The target is the phage gp6-like head-tail connector protein from Alistipes indistinctus.

Target sequence: MVTVARIETGDSKITIDEVKSYIHLIGNERDDELQVMLDAAIAAVEDYCNISLRPTTWKLSQDLATDNQKLFYPPVIEVVSINDYDGLQLQYKVLQDIVYIDTASSFICTYKTGEAEDANRYKAAVLAYTGLLFDGNDDNNSFNIVMSRYLPYRML

Starting minibinder sequence: MSKYVEKKYKEVEEILWKEHEEDPNLSSGMVMVMINLAKKAIKAGMTDEDADALVELAKKIKDLSQIEHLRALLAFVQEVKKKNQ

Predicted starting complex, target first:
């Protein structure tokens, strides 16, 4: 079984000023609320598309002994460490978003992703979903409408 | 950060990640937004009493919509900041 978890997230290039422009919001009184909704929308699009929209550190755990593993939420910019479940550091090579372990093992991989190339459709989906969340529309129907309209093909 | 606050923060993480496992509509990304708000409360200097209140707020995730819960967490962070300014 493979599990992947965010350990730490950095800042996105998408700003609340861009959100304000998209939803025609004037003033700064609700900036903190809008930032929280923007962060939530970014995370939702990242999960839907299997991409990173901000610098992120990940922990991947592979329970099955294997000699290669595709890492998730590209683009992968750094593999920090790979250790077996006893804590022994493993020898590995990285090619793009795939790690190759010298000897097949179960392992824990700590790695970092950067910001995906900002295509207009990712940004548009984030801005639209932020607006819906800000207005209180957090149901599955609202999510599906935005994702289907702006992201008809998600990255797996 | 006191040992009590650290213990209560770990309880908050456990509550939120358990709800992620039980509710298909609560994504790991949303849980991380909630956790980052809890961490902001710690950075703002929350007390042992604040930490108790944060655990109770985390338990309300089953009773509130996700947006209501985010707003409640944000209000909690702002109140902690205000008390320490």
């Amino acid at each position: 079984m493979v599990t992947v978890a965010r350990i730490e997230t950095g800042d996105s290039k998408i700003t609340i000023d861009e959100v304000k422009s998209y939803i025609h919001l004037i003033g700064n009184e609700r900036d903190d609320e809008l930032q929280v909704m923007l962060d939530a929308a970014i995370a939702a699009v990242e999960d839907y598309c299997n991409i990173s929209l901000r610098p992120t550190t990940w922990k991947l755990s592979q329970d099955l002994a294997t000699d290669n593993q595709k890492l998730f939420y590209p683009p992968v910019i750094e593999v920090v460490s790979i250790n077996d479940y006893d804590g022994l550091q493993l020898q590995y090579k990285v090619l793009q978003d795939i790690v190759y372990i010298d000897t097949a093992s179960s392992f824990i991989c700590t790695y970092k992703t950067g910001e995906a190339e900002d295509a207009n459709r990712y940004k548009a989906a984030v801005l639209a979903y932020t607006g819906l969340l800000f207005d209180g529309n957090d149901d599955n129907n609202s999510f599906n409408i935005v994702m289907s309209r702006y992201l008809p093909y998600r990255m797996l | 950060m006191s040992k009590y606050v650290e213990k209560k923060y770990k309880e908050v993480e456990e509550i939120l990640w358990k709800e992620h496992e039980e509710d298909p509509n609560l994504s790991s990304g949303m849980v991380m937004v909630m956790i980052n708000l809890a961490k902001k409360a710690i950075k703002a200097g929350m007390t042992d009493e604040d930490a108790d209140a944060l655990v109770e707020l985390a338990k309300k995730i089953k009773d509130l919509s996700q947006i209501e819960h985010l707003r409640a967490l944000l209000a909690f962070v702002q109140e902690v900041k205000k008390k320490n300014q």

All complexes described here are modeled, and every binding outcome is a prediction drawn from them rather than a measurement.

The first trial is Ile67→Trp + Arg71→Asn, both in the binder's fourth helix. Ile67 rests against target Met37, Leu133 and Asp138, and its backbone hydrogen-bonds to Asp138. Arg71 forms a salt bridge with target Glu33, lies against Met37 and hydrogen-bonds to the Phe134 backbone, despite the like charge of target Arg30 nearby. The calculation strongly disfavors the pair and finds no reliable binding arrangement. Tryptophan may be too bulky, and asparagine lacks arginine's reach and charge, but their effects cannot be separated. The starting design remains the incumbent.

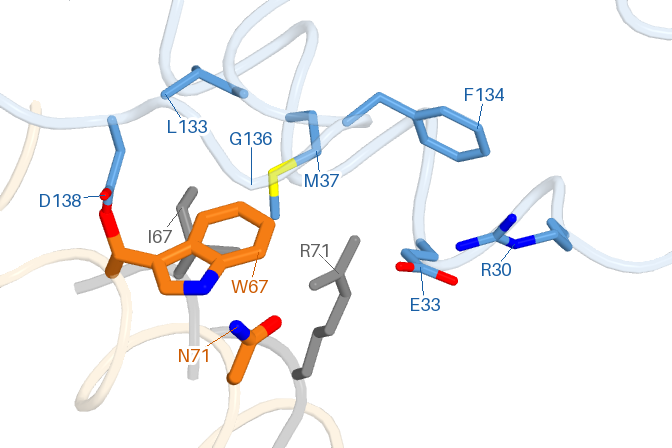
Ile67→Trp + Arg71→Asn near target Glu33, Met37, Leu133, Phe134 and Asp138, with old side chains in gray, new ones in orange and target residues in blue. Dashes in these pictures mark polar contacts in a single prediction; a bond that most other predictions lack is treated as absent in the text.

Next comes Tyr4→His, in the first helix, where the tyrosine has no lasting contact with the target. The calculation is indifferent. Histidine also stays out of the interface, which probably explains the lack of effect, and the incumbent keeps Tyr4.

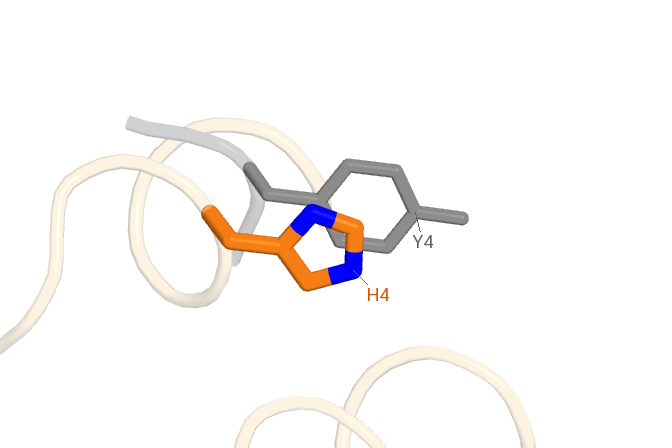
Tyr4→His, with no target residue close enough to draw.

Val33→Thr alters a second-helix residue that sits against target Asp39 and Ala40. It is disfavored and set aside. Threonine only grazes target Val36, Asp39 and Ala40. The two side chains are similar in shape, but threonine replaces a methyl group with a hydroxyl, which likely gives up nonpolar contact without finding a hydrogen-bond partner.

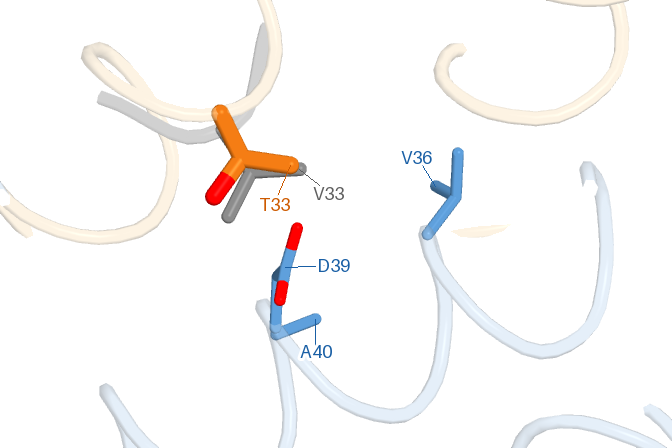
Val33→Thr beside target Val36, Asp39 and Ala40.

One turn along that helix, Leu37→Ala shortens a side chain that leans on target Val36. The calculation disfavors the edit and cannot place the binder with confidence. Alanine is presumably too short to preserve this hydrophobic contact, so leucine stays.

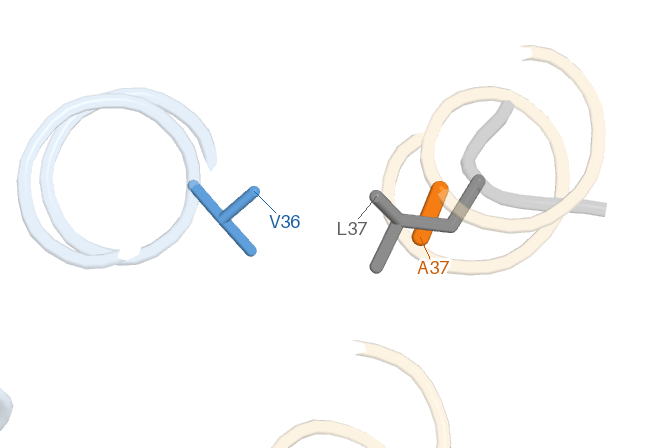
Leu37→Ala opposite target Val36.

The following trial combines Ser28→Leu + Ile67→Lys. Ser28, at the start of the second helix, brushes target Arg6 and Asp47, while Ile67 meets target Met37, Leu133 and Asp138. The combination is heavily disfavored, with no dependable model of the complex, and is dropped. It puts a greasy side chain near charged residues and a charged one on a partly hydrophobic patch. Either mismatch could be responsible.

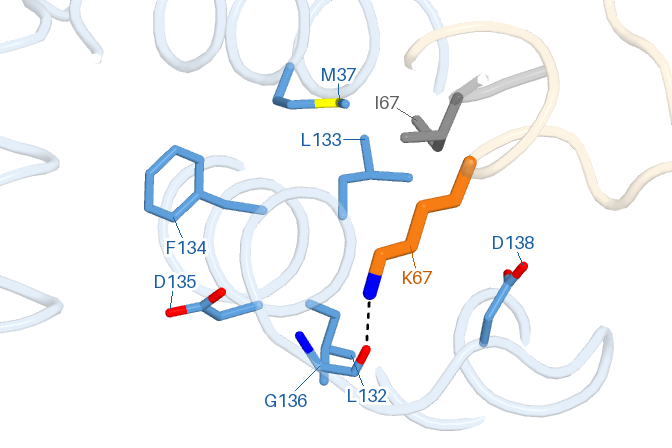
Ile67→Lys among target Met37, Leu133, Phe134 and Asp138.

Ile67→Gln changes the residue on that Met37, Leu133 and Asp138 patch by itself. The calculation disfavors it. Glutamine still touches target Leu133 and Asp138, but the Met37 contact and the backbone hydrogen bond are gone, and a new contact between binder Ser27 and target Asp47 does not compensate. A compact, branched hydrophobic group seems to fit better than a flexible amide. Ile67 is retained.

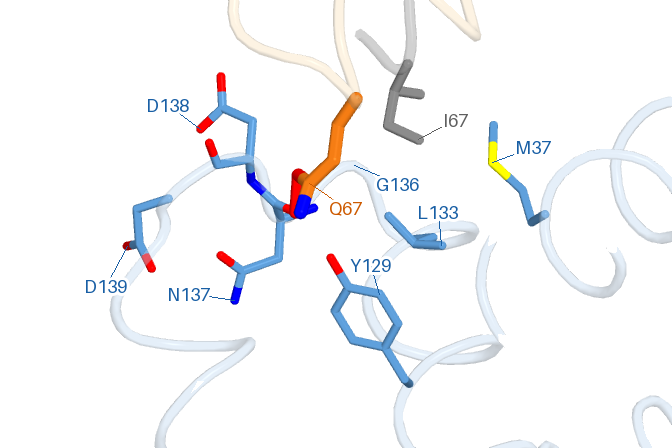
Ile67→Gln near target Met37, Leu133, Gly136 and Asp138.

Gly29→His + Leu70→Tyr edits the second and fourth helices together. The Gly29 backbone hydrogen-bonds to target Asp47, and Leu70 lies against target Val36. This pair is sharply disfavored, and the binder finds no convincing placement. Both edits add a ring where the partners approach closely, so crowding is plausible at either site. Neither is carried forward.

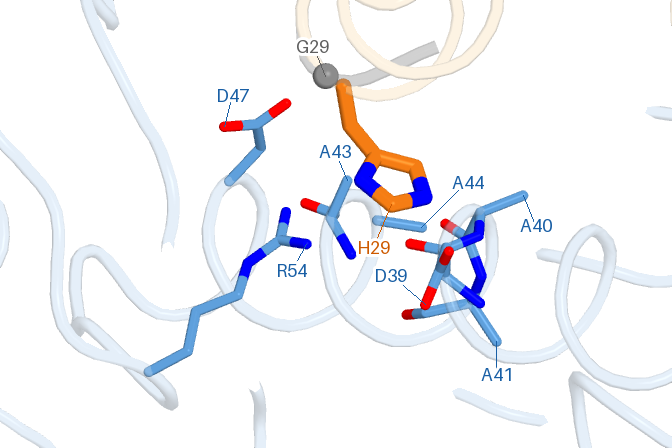
Gly29→His, laid onto the earlier design's pose, near target Ala40, Ala43, Ala44 and Asp47.

Gly29→Ala adds just a methyl group to the residue whose backbone bonds to target Asp47. This edit is disfavored by the calculation. Alanine gains a contact with target Ala43 but loses the hydrogen bond. Even a small side chain may hold this end of the helix away from the target, and the incumbent keeps glycine.

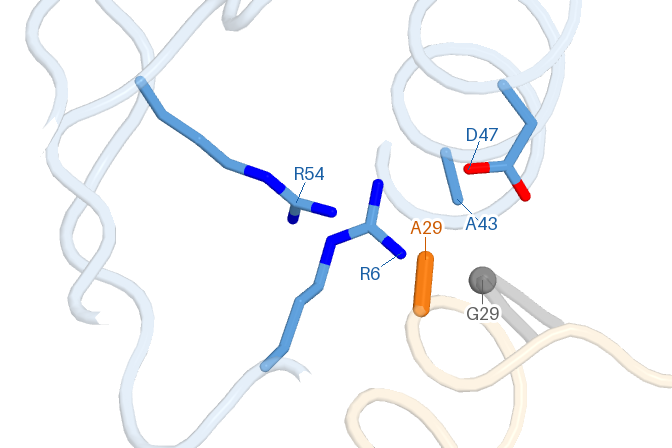
Gly29→Ala between target Ala43 and Asp47, with Arg6 also drawn.

Ser28→Lys places a long, positive side chain where serine lightly touches target Arg6 and Asp47. The calculation disfavors the change, and no trustworthy complex emerges. Lysine could in principle pair with Asp47, but repulsion from Arg6 may matter more. The starting design still stands.

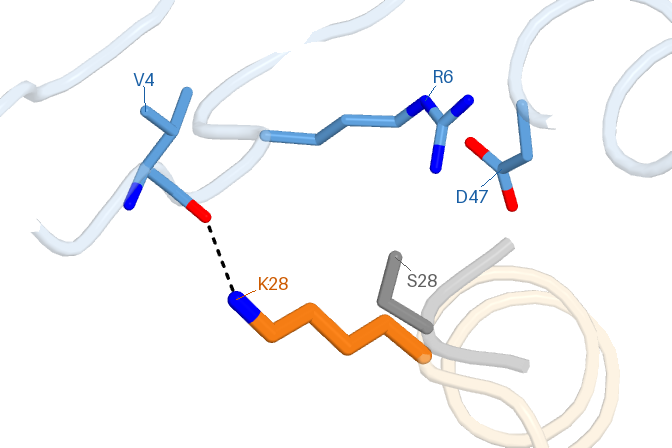
Ser28→Lys near target Val4, Arg6 and Asp47.

In Met30→Ile + Gln78→Arg, the second-helix methionine rests on target Ala40, and the fourth-helix glutamine just reaches target Asp32. The calculation favors the pair, and this variant becomes the incumbent. Ile30 maintains the Ala40 contact, while Arg78 forms a salt bridge with Asp32. Arginine's length and charge suit that acidic residue, and the less flexible isoleucine may settle well against a small alanine. Since the edits arrive together, neither can be given the credit alone.

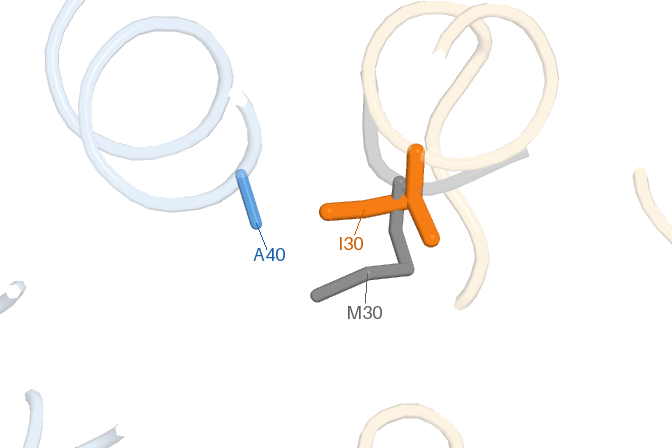
Met30→Ile against target Ala40.

Glu13→Lys reverses a charge in the first helix, at a position with no persistent target contact. It is strongly disfavored and discarded. Lysine makes no steady contact either, and the only noted change is a regained backbone hydrogen bond from binder Ile67 to target Asp138. The contacts do not explain this result.

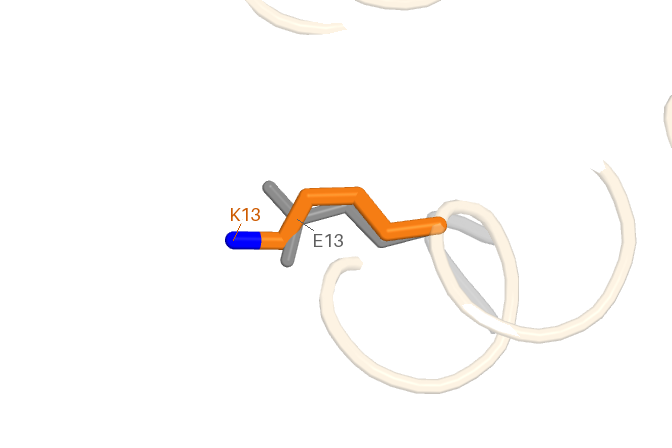
Glu13→Lys, with no target residue within drawing range.

The next trial is Ser28→Asp. In the current incumbent, Ser28 touches target Ala5 and hydrogen-bonds to Arg6, both in a strand. The edit is favored by the calculation and joins Ile30 and Arg78 in a new incumbent. Aspartate lies against Ala5 and Arg6, hydrogen-bonds to the Arg6 backbone and forms a salt bridge with its side chain. These gains apparently outweigh the nearby negative charge of target Asp47. Together with the lysine result, this suggests that Arg6 sets the charge preference here.

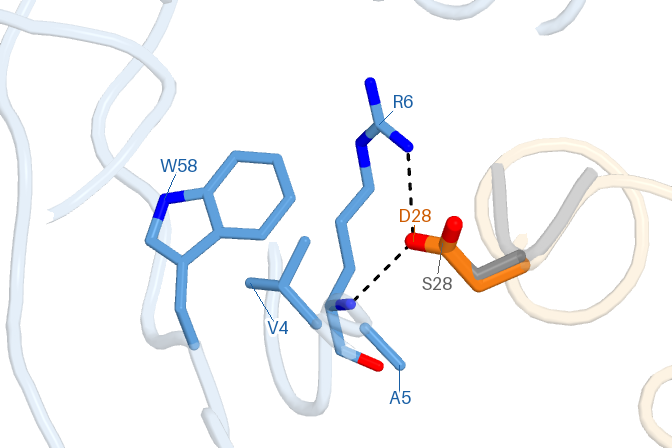
Ser28→Asp beside target Val4, Ala5, Arg6 and Trp58.

Ser2→Lys + Leu74→Tyr pairs a loop position that has no steady target contact with a fourth-helix leucine lying against target Asp32 and Glu33. The calculation disfavors it by a wide margin, leaving the incumbent unchanged. Lys2 stays out of the interface, and Tyr74 touches the same residues as leucine. Binder Ser27 and Ser65 gain hydrogen bonds to target Asp47 and Asp138, respectively, but Arg78 loses its salt bridge to Asp32. The ring may displace that arginine, one turn away, although a contribution from Lys2 cannot be excluded.

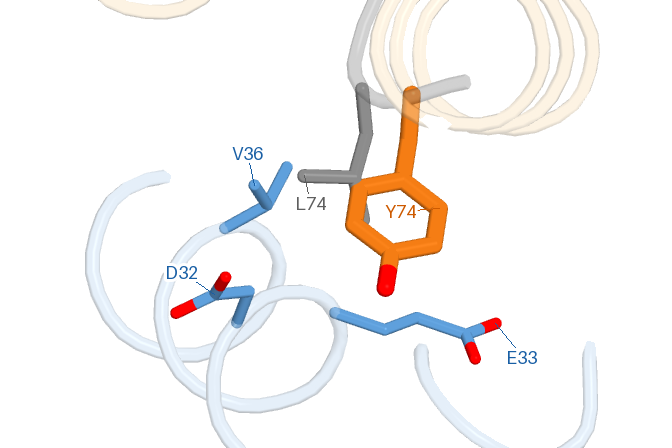
Leu74→Tyr against target Asp32, Glu33 and Val36.

Val33→Thr is tried again, now in a background where the valine rests on target Asp39. This time it is heavily disfavored. Threonine once more makes only glancing contact with target Val36, Asp39 and Ala40. Agreement across the two backgrounds supports a need for a nonpolar side chain, and valine stays.

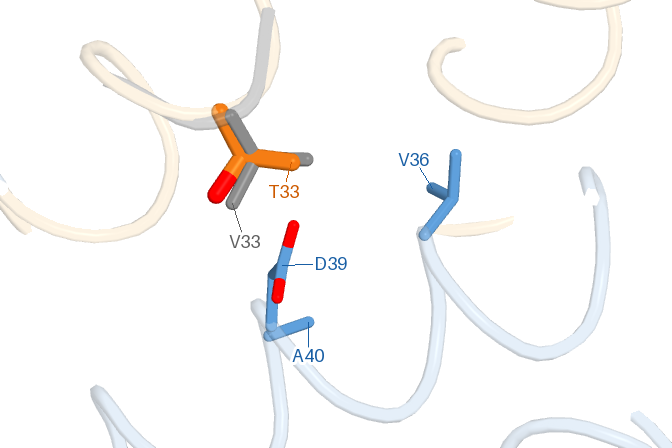
Val33→Thr near target Val36, Asp39 and Ala40.

His69→Phe changes a fourth-helix residue that has no sustained contact with the target. The calculation favors it, and the incumbent takes on Phe69. Phenylalanine makes no steady target contact either, but other residues shift: binder Met32 reaches target Thr9, and Ile67 trades target Met37 for Gly136. The benefit is probably indirect, perhaps through hydrophobic packing within the binder that adjusts how its helices meet the target.

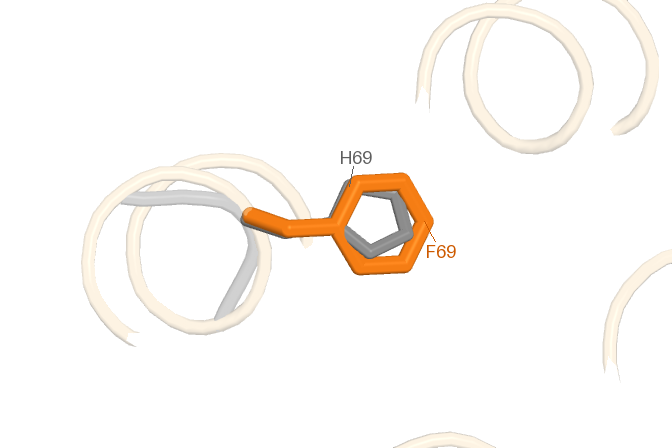
His69→Phe, with no target residue near enough to show.

Leu74→Trp enlarges the side chain facing target Asp32 and Glu33. The edit is strongly disfavored and is not kept. Tryptophan touches both residues, yet the Arg78 salt bridge disappears, and binder Lys81 pairs with Asp32 instead. Ile67 also moves from target Gly136 back to Met37. The large ring appears to disturb the seating of the fourth helix, and the substitute salt bridge does not make up for it.

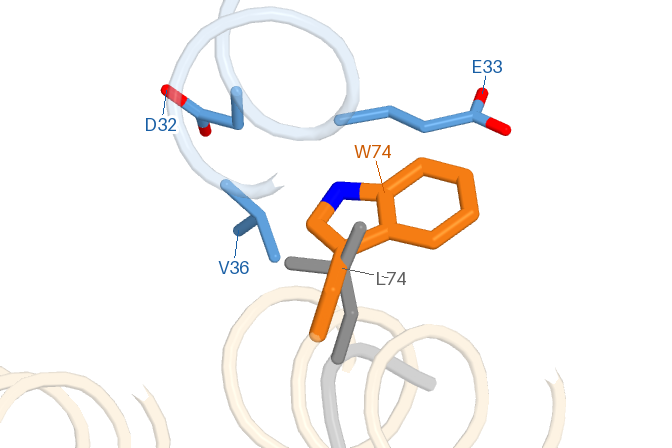
Leu74→Trp beside target Asp32, Glu33 and Val36.

Leu74→Phe puts a smaller, wholly nonpolar ring at the same Asp32 and Glu33 contact. The calculation sharply disfavors this one too. Phenylalanine keeps those contacts and binder Ile67 regains target Met37, but Arg78 again parts from Asp32. Every aromatic tried here costs that salt bridge, which points to ring bulk or shape as the likely problem. Leucine remains.

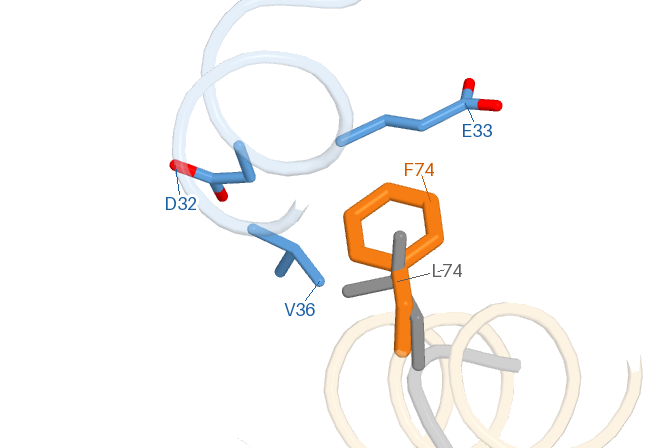
Leu74→Phe facing target Asp32, Glu33 and Val36.

Asp28→Gly removes the side chain at a position that touches target Ala5 and holds Arg6 by a salt bridge and a hydrogen bond to its backbone. It is heavily disfavored by the calculation. Glycine merely skims target Arg6 and Asp47, and binder Met32 loses target Ile7 and Thr9. Binder Gly29 recovers its hydrogen bond to Asp47 and Leu74 reaches target Val36, without rescuing the variant. Asp28 seems to anchor the second helix against the target strand, so it stays.

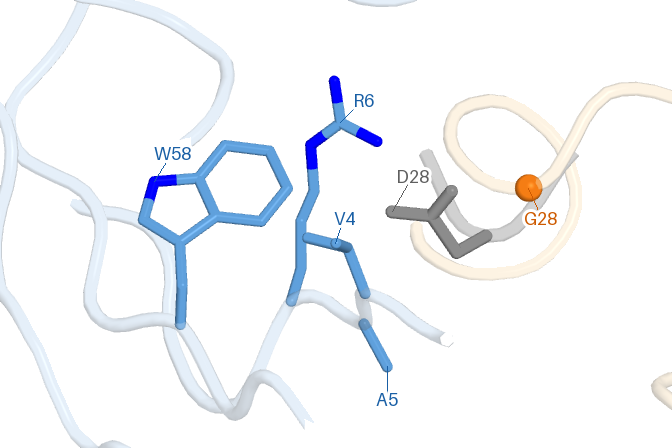
Asp28→Gly near target Val4, Ala5, Arg6 and Trp58.

The best design overall is this incumbent, carrying Ser28→Asp + Met30→Ile + His69→Phe + Gln78→Arg. The calculation strongly favors it over the start and models its interface with confidence.

Final sequence: MSKYVEKKYKEVEEILWKEHEEDPNLSDGIVMVMINLAKKAIKAGMTDEDADALVELAKKIKDLSQIEFLRALLAFVREVKKKNQ

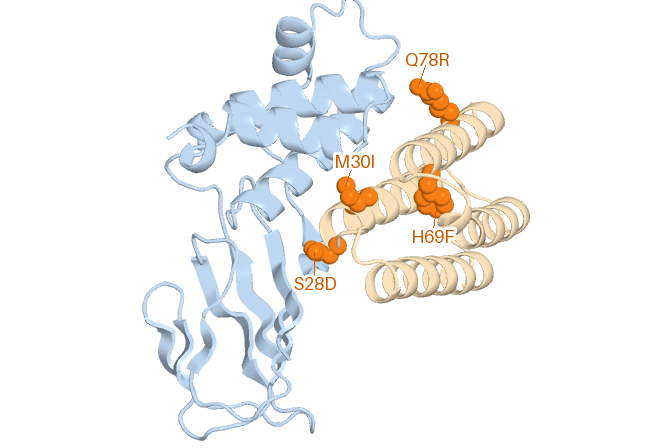
The whole final complex, with the target in pale blue, the binder in pale orange and side chains that differ from the start as orange spheres.

Against this target, the predictions favor a binder whose second and fourth helices present nonpolar contacts flanked by matched charges. On the second helix, they favor aspartate at position 28 for target Arg6 and glycine at 29. Hydrophobic Ile30, Val33 and Leu37 meet target Ala40, Asp39 and Val36, respectively. Binder Met32 lies along the target strand from Arg6 to Thr9, and Asn36 hydrogen-bonds to Thr9, though neither binder position was varied.

On the fourth helix, the favored design has aliphatic side chains: Ile67 against target Leu133, Gly136 and Asp138, Leu70 against Val36, and Leu74 against Asp32 and Glu33. Arg71 and Arg78 supply long, positive side chains for target Glu33 and Asp32, while Phe69 appears to help indirectly. The roles of positions 30, 70, 71 and 78 rest on modeled contacts and paired edits only.

The predictions argue against lysine or glycine at binder position 28, even a methyl side chain at 29, polar replacements at 33 or 67, shortening Leu37, and aromatic rings at 74. They also disfavor lysine at 13, so a position outside the interface is not necessarily free to change.